The surface this nanobody covers is a patch of β-strands and adjoining loops on a FixH family protein from Methylobacterium, possibly one domain of the full protein.

Target sequence: MGTGVALASSFSRGSSDPYAFELVEREVKQGYGTTILVRLVDERTGKVVPDAVLFISRIDMSPHGMAAMTAPLELQADTMPGYYRFETDLSMEGAWALTLAAKIPGHPNPIQRRLVLQAVP

Starting nanobody: QVQLQESGGGLVQPGGSLRLSCAASGDSFSIYAMGWYRQAPGHQRELVAVKANERRSAYTESVKGRFTISRDNARKMVYLQMNSLKPEDTAVYYCNADIVDFSDGDDELPDYWGQGTQVTVSS

This is the structural model for those sequences.
Amino acid sequence: MGTGVALASSFSRGSSDPYAFELVEREVKQGYGTTILVRLVDERTGKVVPDAVLFISRIDMSPHGMAAMTAPLELQADTMPGYYRFETDLSMEGAWALTLAAKIPGHPNPIQRRLVLQAVP
Amino acid sequence: QVQLQESGGGLVQPGGSLRLSCAASGDSFSIYAMGWYRQAPGHQRELVAVKANERRSAYTESVKGRFTISRDNARKMVYLQMNSLKPEDTAVYYCNADIVDFSDGDDELPDYWGQGTQVTVSS
Repeated sequence: MGTGVALASSFSRGSSDPYAFELVEREVKQGYGTTILVRLVDERTGKVVPDAVLFISRIDMSPHGMAAMTAPLELQADTMPGYYRFETDLSMEGAWALTLAAKIPGHPNPIQRRLVLQAVP
Repeated sequence: QVQLQESGGGLVQPGGSLRLSCAASGDSFSIYAMGWYRQAPGHQRELVAVKANERRSAYTESVKGRFTISRDNARKMVYLQMNSLKPEDTAVYYCNADIVDFSDGDDELPDYWGQGTQVTVSS
């Protein structure tokens, strides 16, 4: 795991979809203006999925039992197909859960995945 | 909640055009990612086009350059302009809405579907 693009676990109940969101880095800086970069991959091929459209993005401290502790997420202009860059403000160190959902053209159903990242000094 | 009703389907010759409309009723239309799916007999349903907001859209490869999705939040309408239609575009087309606003603790979010409108491309 994690030689330049960190692979993160994603959890999806009842899904047989071959798609996974992956954090590029699992550790990010605690503070204002923090960048989170995620990519969507087809696990069958290892290749990015270039044309999916996100419609849910949420980050919260549910891993610490503080699901009401959320942060703003602002999706930035996409400069690489299949990558999603967010600006956020992470007020506390610790684990944050990032929940993402997307529609994938040609696919019968949307996908939803949950990723955990670490906010560090 | 939203209720969706499609219109604009019909029989058309190859190379022709149709414009599908999807009227939404209910509140909070702007908080939905809108999509058009299609299903031909004996095939799995597939996402044809999605419009998450005024700027972000995507299309399945077989319709790129021929179909255009658009939305009008003020009128609560979603459209699919279908040009250069081919026999393989024959299907029932469904309007779909997924909510973009996420409440904590909910692992499944509701999605909404219209009843469908038939598009038949045949000479």

Numbering is sequential along each chain, with no antibody scheme. The target's strands present F55, I56, R58 and K103, mainly to the binder's CDR3, while its loop around P105 to P108 lies against the binder's framework. Every structure and outcome here is computed, and none is measured. Each variant is made from and compared with the best design so far, called the reference, and mutations are always in the binder.

## Variant 1: positions 33 and 98

A33->L and D98->V change two residues that rest on target F55, in CDR1 and CDR3 respectively. D98 also forms a salt bridge with target K103.

With these mutations, the binder is predicted to bind far less readily, and no reliable pose emerges. Leucine may crowd F55, or valine may leave the lysine short of a polar partner. The starting design remains the reference.

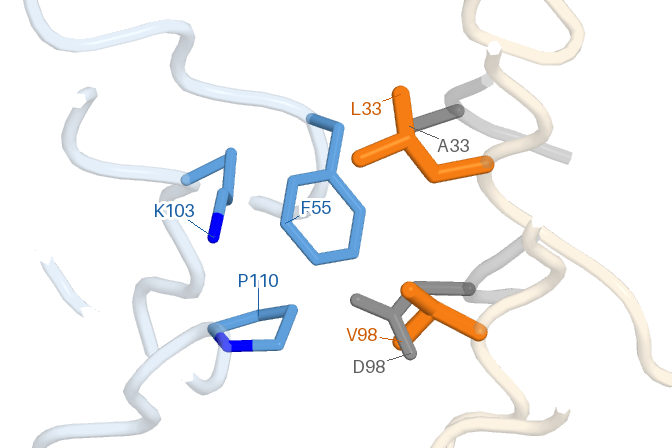
D98->V and A33->L near target F55, K103 and P110, with old side chains in gray, new ones in orange and target residues in blue. Here and below, any dashes link polar atoms that lie close in one sampled model; the text counts only contacts that most of the models share.

## Variant 2: CDR2 and CDR3

S57->R and Y59->K replace CDR2 residues that graze target V53, and target D51 and P105, respectively. D98->N removes the charge facing target K103, and F102->L replaces a CDR3 ring lying on target I56 and R58.

Predicted affinity goes down sharply, and the complex cannot be modelled with confidence. Added positive charge may suit this lysine- and arginine-bearing patch poorly, but no single mutation can be blamed. None is kept.

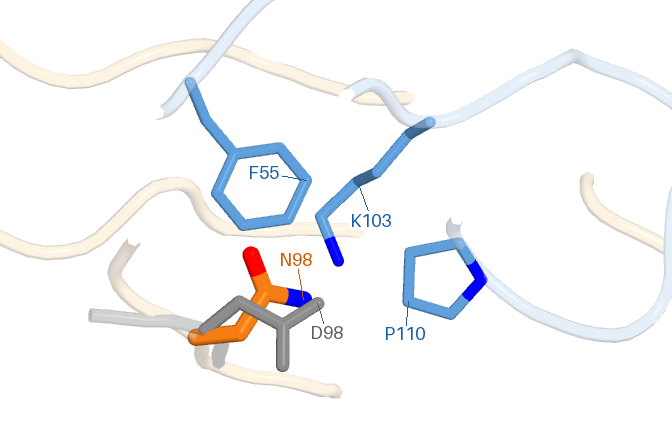
D98->N near target F55, K103 and P110, with the variant laid onto the earlier design's pose.

## Variant 3: positions 58 and 106

A58->L enlarges a CDR2 residue that sits against target D51. D106->T changes a CDR3 residue with no lasting contact.

Against the reference, computed binding is judged far worse, with no dependable pose. Since only A58 touches the target, crowding by leucine is the simpler explanation. The reference stands.

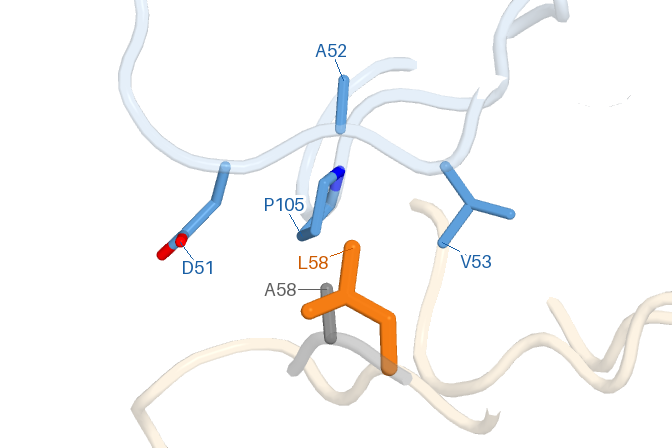
A58->L near target D51, A52, V53 and P105.

## Variant 4: positions 102 and 110

F102->L replaces the ring that lies on target I56 and R58 and whose backbone hydrogen-bonds to R58. P110->I changes a CDR3 residue that makes no steady contact.

The binder is now predicted to bind more readily. L102 keeps the R58 contacts but leaves I56, and I110 stays clear of the target. Binder V100 moves from target F55 to I56, and binder D107 gains packing and a hydrogen bond with target T99. Removing the proline may let CDR3 settle differently, though neither mutation is isolated. Both enter the reference.

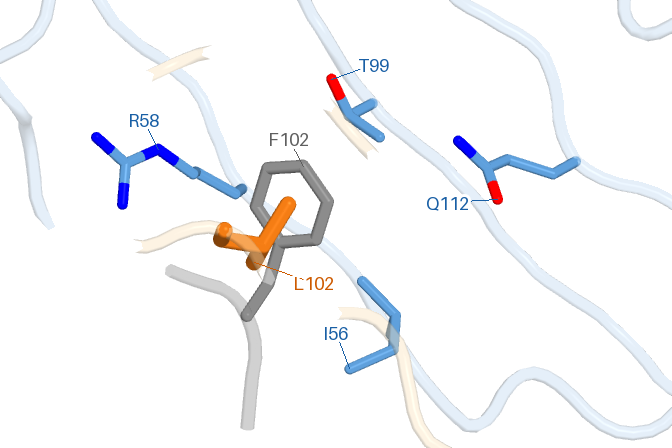
F102->L near target I56, R58, T99 and Q112.

## Variant 5: along CDR3

N96->S shortens a hydrogen-bond partner of target K103. G105->R and E108->K alter residues that brush target A67 and Q112, respectively. L109->G removes a side chain resting on target F55 and P110, at a position whose backbone bonds to Q112.

Modelled affinity falls steeply, and no trustworthy pose remains. Lost hydrophobic packing, a lost lysine partner and added positive charge could all contribute. The variant is discarded.

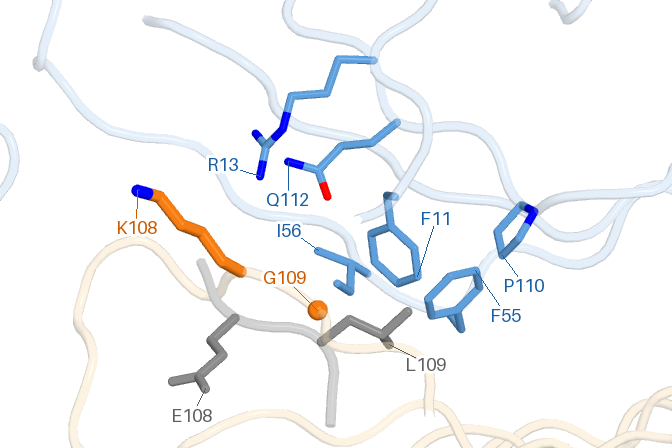
L109->G and E108->K near target F11, R13, F55, I56, P110 and Q112.

## Variant 6: positions 98 and 102

D98->T replaces the aspartate that touches target F55 and pairs with target K103. L102->F restores the original ring where leucine contacts target R58.

Predicted binding is judged better than the reference's. T98 packs against both F55 and K103 and hydrogen-bonds to the lysine, so the salt bridge appears dispensable. Threonine may suit this mixed site by offering a methyl group and a hydroxyl together. F102 spans target I56, R58 and T99, and binder D107 gains a side-chain hydrogen bond to target Q112. The mutations share the credit, and both are carried forward.

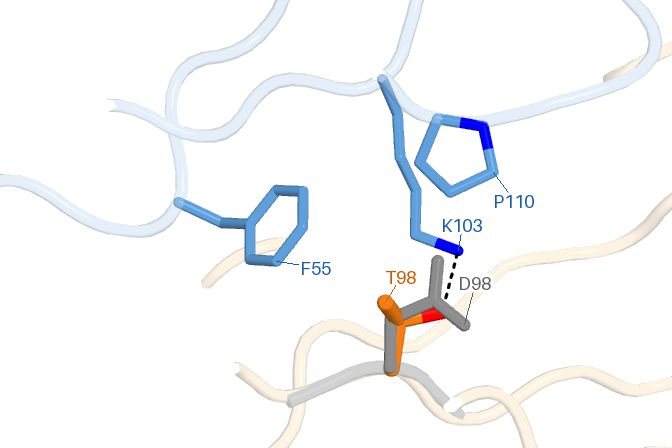
D98->T near target F55, K103 and P110, with the old binder laid onto the new pose.

## Variant 7: positions 108 and 109

E108->S changes a residue that only skims target Q112. L109->D replaces a leucine that packs against target P110 and Q112 and bonds to Q112 through its backbone.

The binder is expected to bind much less readily. The pose shifts, neither new residue holds a contact, and binder D107 loses its bond to target T99. A charged aspartate is probably a poor substitute for leucine against a proline ring. The reference is unchanged.

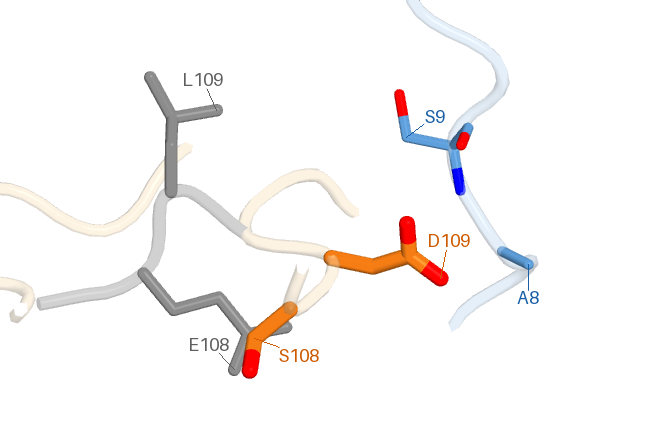
L109->D and E108->S with target A8 and S9, the old binder laid onto the new pose.

## Variant 8: positions 102 and 107

F102->T removes the ring covering target I56, R58 and T99. D107->N neutralizes a side chain that hydrogen-bonds to target T99 and Q112.

Under these mutations, predicted affinity goes down. T102 reaches only R58, N107 has only a backbone bond to Q112, and binder L109 loses its own backbone bond there. Threonine is probably too small to replace the ring, although the effects cannot be separated. Neither mutation is kept.

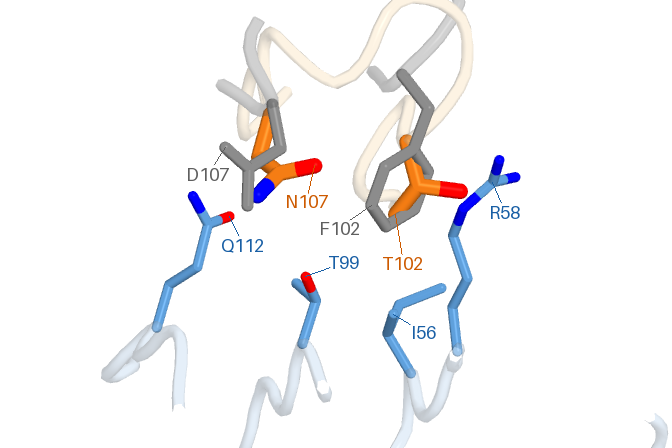
D107->N and F102->T near target I56, R58, T99 and Q112.

## Variant 9: position 99

I99->T changes a CDR3 residue that makes only glancing contact with target F55.

Computed binding is judged better. The new threonine lightly touches target F55 and I56, and binder D107 gains a backbone hydrogen bond to target Q112. The gain belongs to this mutation, but such light contacts hardly explain it, and a small adjustment of the loop may be responsible. This variant becomes the reference.

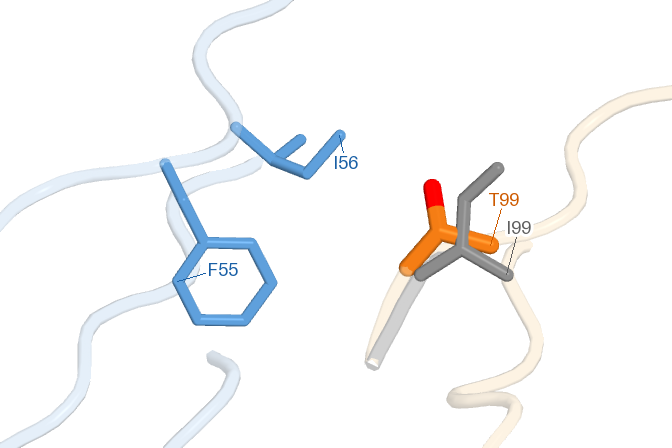
I99->T near target F55 and I56.

## Variant 10: position 107

D107->E lengthens the acid that packs on target T99 and hydrogen-bonds to both T99 and Q112.

The binder is predicted to bind about as before. E107 still touches T99 and reaches target R114 to form a salt bridge, but it gives up the hydrogen bonds. The exchange appears to be roughly even, and the reference retains D107.

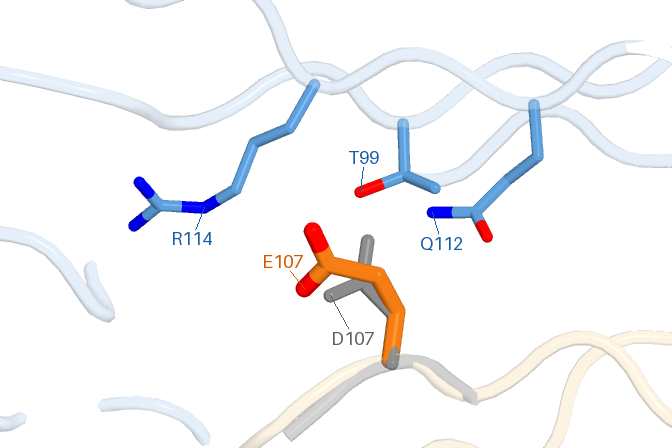
D107->E near target T99, Q112 and R114.

## Variant 11: positions 58 and 102

A58->L enlarges an alanine that now grazes target D51, V53 and P105. F102->L replaces the ring on target I56, R58 and T99.

Predicted affinity drops sharply. L58 presses on target D51, A52, V53 and P105, while L102 loses I56. In the binder's framework, Y37 loses a hydrogen bond to target K103 and L47 leaves target I104. L102 has appeared in an improved design, whereas both variants with L58 fare very poorly, suggesting that bulk at 58 pries the framework away. The reference stays.

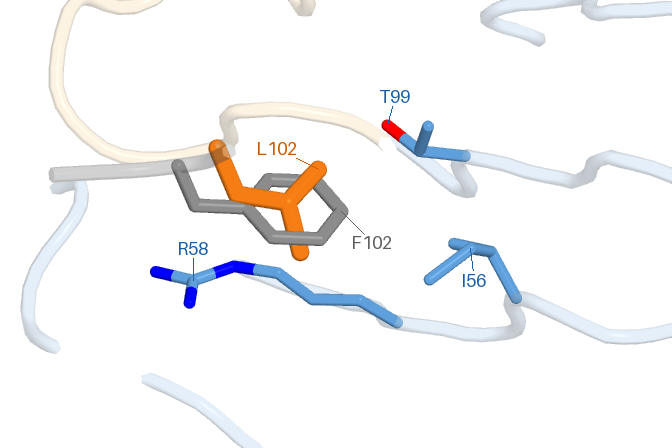
F102->L near target I56, R58 and T99.

## Variant 12: CDR2 and CDR3

A52->N changes a CDR2 residue on target F55, and F102->L again replaces the ring on target I56, R58 and T99. D107->F removes the acid bonded to target T99 and Q112, and L109->Y enlarges the residue on target P110 and Q112.

Modelled binding is judged worse. N52 leaves F55 for target V53 and bonds to the backbone of target L54, a bond that binder R56 loses. L102 touches only R58, F107 rests on T99, and Y109 lies on target F11 and P110. The new contacts seem not to repay the lost coverage of F55 and I56. None of the mutations is adopted.

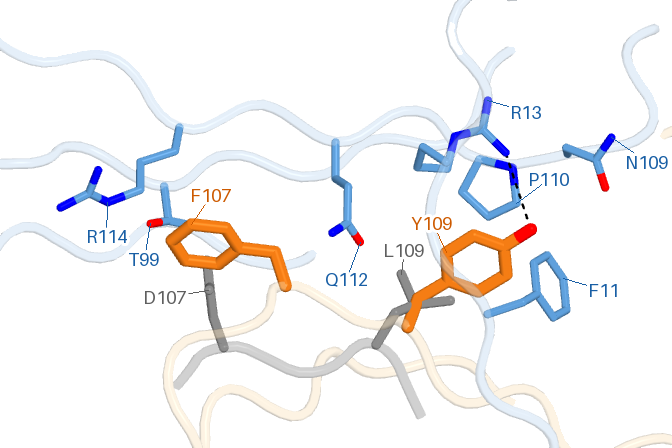
L109->Y and D107->F near target F11, R13, T99, N109, P110, Q112 and R114.

## Variant 13: positions 53 and 108

N53->R changes a CDR2 residue with no steady contact, and E108->L changes one that skims target Q112.

The binder is expected to bind much as it did. R53 stays off the target and L108 only grazes Q112, so these peripheral positions seem tolerant of changes in charge. The reference is retained.

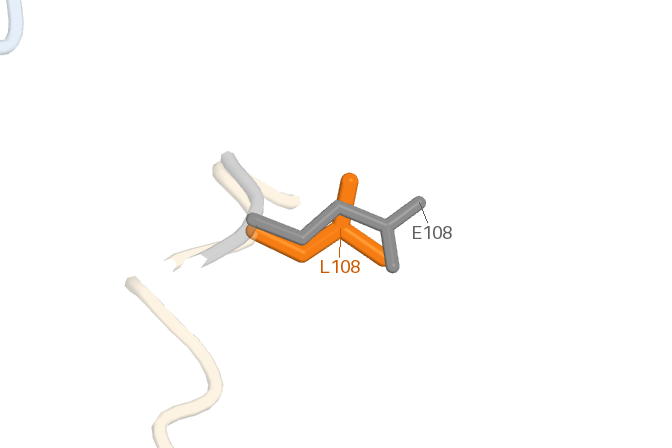
E108->L, with no target residue close enough to be drawn.

## Variant 14: position 52 and late CDR3

A52->T enlarges the residue on target F55, and D107->A removes the side chain bonded to target T99 and Q112. E108->L changes the residue skimming Q112, and Y112->R alters a CDR3 position with no lasting contact.

Predicted affinity goes up. T52 stays on F55, A107 keeps the backbone bond to Q112, L108 brushes Q112, and R112 makes no steady contact. Binder L47 and V50 lose contact with target I104 and K103, respectively. The contacts do not explain the gain, although they show that this design can do without the acid at 107. All four mutations join the reference.

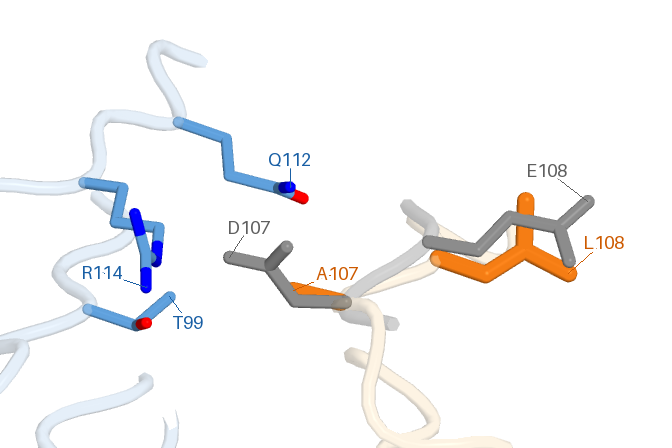
D107->A and E108->L near target T99, Q112 and R114.

## Variant 15: positions 59 and 100

Y59->D replaces a tyrosine that grazes target P105. V100->R replaces a valine packed against target I56 and Q112.

Computed binding is judged far worse. R100 keeps both contacts and adds a hydrogen bond to Q112, but D59 loses touch with the target and the pose shifts. A long, charged side chain may fit poorly beside I56, or the aspartate may be repelled by nearby target D51. The variant is set aside.

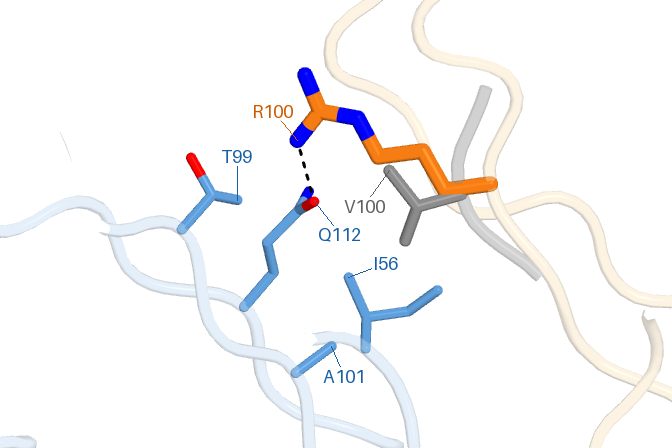
V100->R near target I56, T99, A101 and Q112.

## Variant 16: positions 98 and 102

T98->Y enlarges the residue that touches target F55 and bonds to target K103. F102->D replaces the ring on target I56, R58 and T99 with an acid.

The binder is predicted to bind far less readily. Y98 keeps its packing but loses the hydrogen bond, and D102 holds no contact, even with R58. The pose shifts, and binder A33 and T52 leave F55. Tyrosine probably crowds its site, while aspartate lacks the nonpolar surface of the ring. The reference holds.

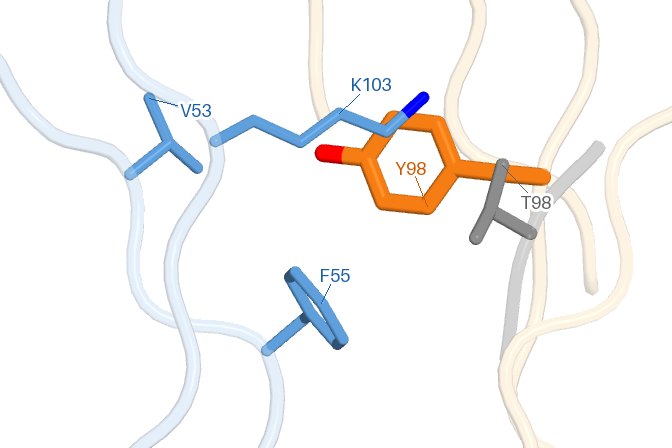
T98->Y near target V53, F55 and K103.

## Variant 17: around target F55

T52->V changes a residue on target F55, and T98->A removes the hydroxyl bonded to target K103. V100->S alters the contact with target I56 and Q112, and L109->I reshapes the one with target P110 and Q112.

Modelled affinity goes down, and the pose shifts. V52 stays on F55, A98 loses K103, and S100 retains only I56. I109 extends to target F55 and A101, and binder D111 forms a salt bridge with K103. These gains apparently fail to offset the losses at 98 and 100, and the mutations are dropped.

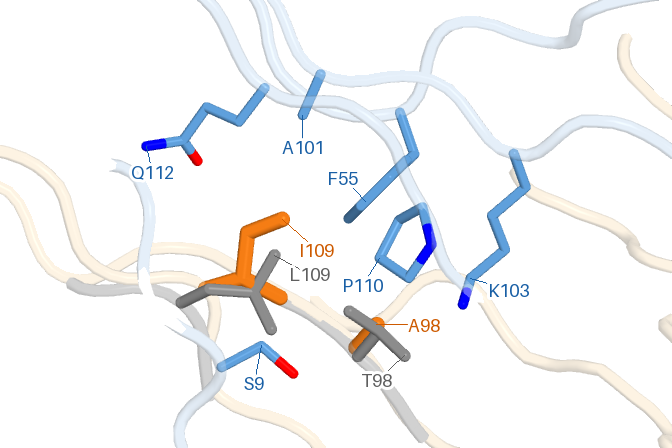
L109->I and T98->A near target S9, F55, A101, K103, P110 and Q112.

## What the target asks of a binder

The best design is variant 14, with a confidently modelled interface and far better predicted binding than the start. It carries A52->T, D98->T, I99->T, D107->A, E108->L, P110->I and Y112->R.

Final nanobody: QVQLQESGGGLVQPGGSLRLSCAASGDSFSIYAMGWYRQAPGHQRELVAVKTNERRSAYTESVKGRFTISRDNARKMVYLQMNSLKPEDTAVYYCNATTVDFSDGDALLIDRWGQGTQVTVSS

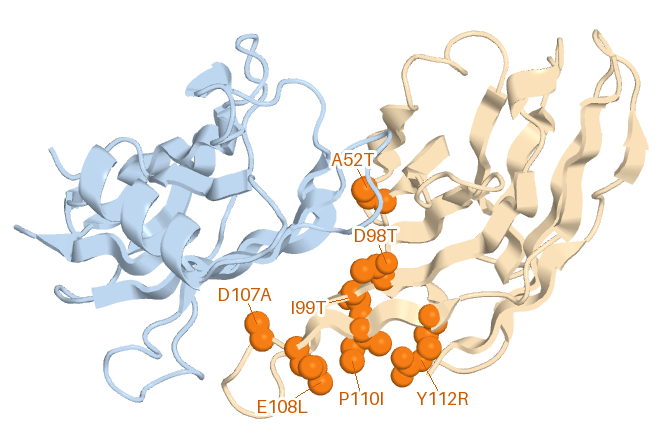
The whole final complex, with the target in pale blue, the binder in pale orange and side chains that differ from the start as orange spheres.

The predictions favor compact side chains around target F55, supplied by binder A33, T52 and T98, with binder N96 and T98 hydrogen-bonding to target K103. Nonpolar residues cover the neighboring surface: binder V100 on target I56 and Q112, F102 across target I56, R58 and T99, and L109 on target P110 and Q112. Leucine can serve at 102, though it covers less. Binder position 107 bonds to target Q112 through its backbone and can be as small as alanine, and threonine is favored over isoleucine at binder position 99. The binder's Y37, Q44, R45, E46, L47 and T60, never mutated here, hold the target's loop from K103 to N109.

The predictions argue against bulk at binder positions 58 and 98, acids at 102 and 109, and arginine at 100, although each was tried only alongside other mutations. An added salt bridge or hydrogen bond does not by itself ensure better predicted binding, and the favored designs keep the overall pose while covering target F55 and I56.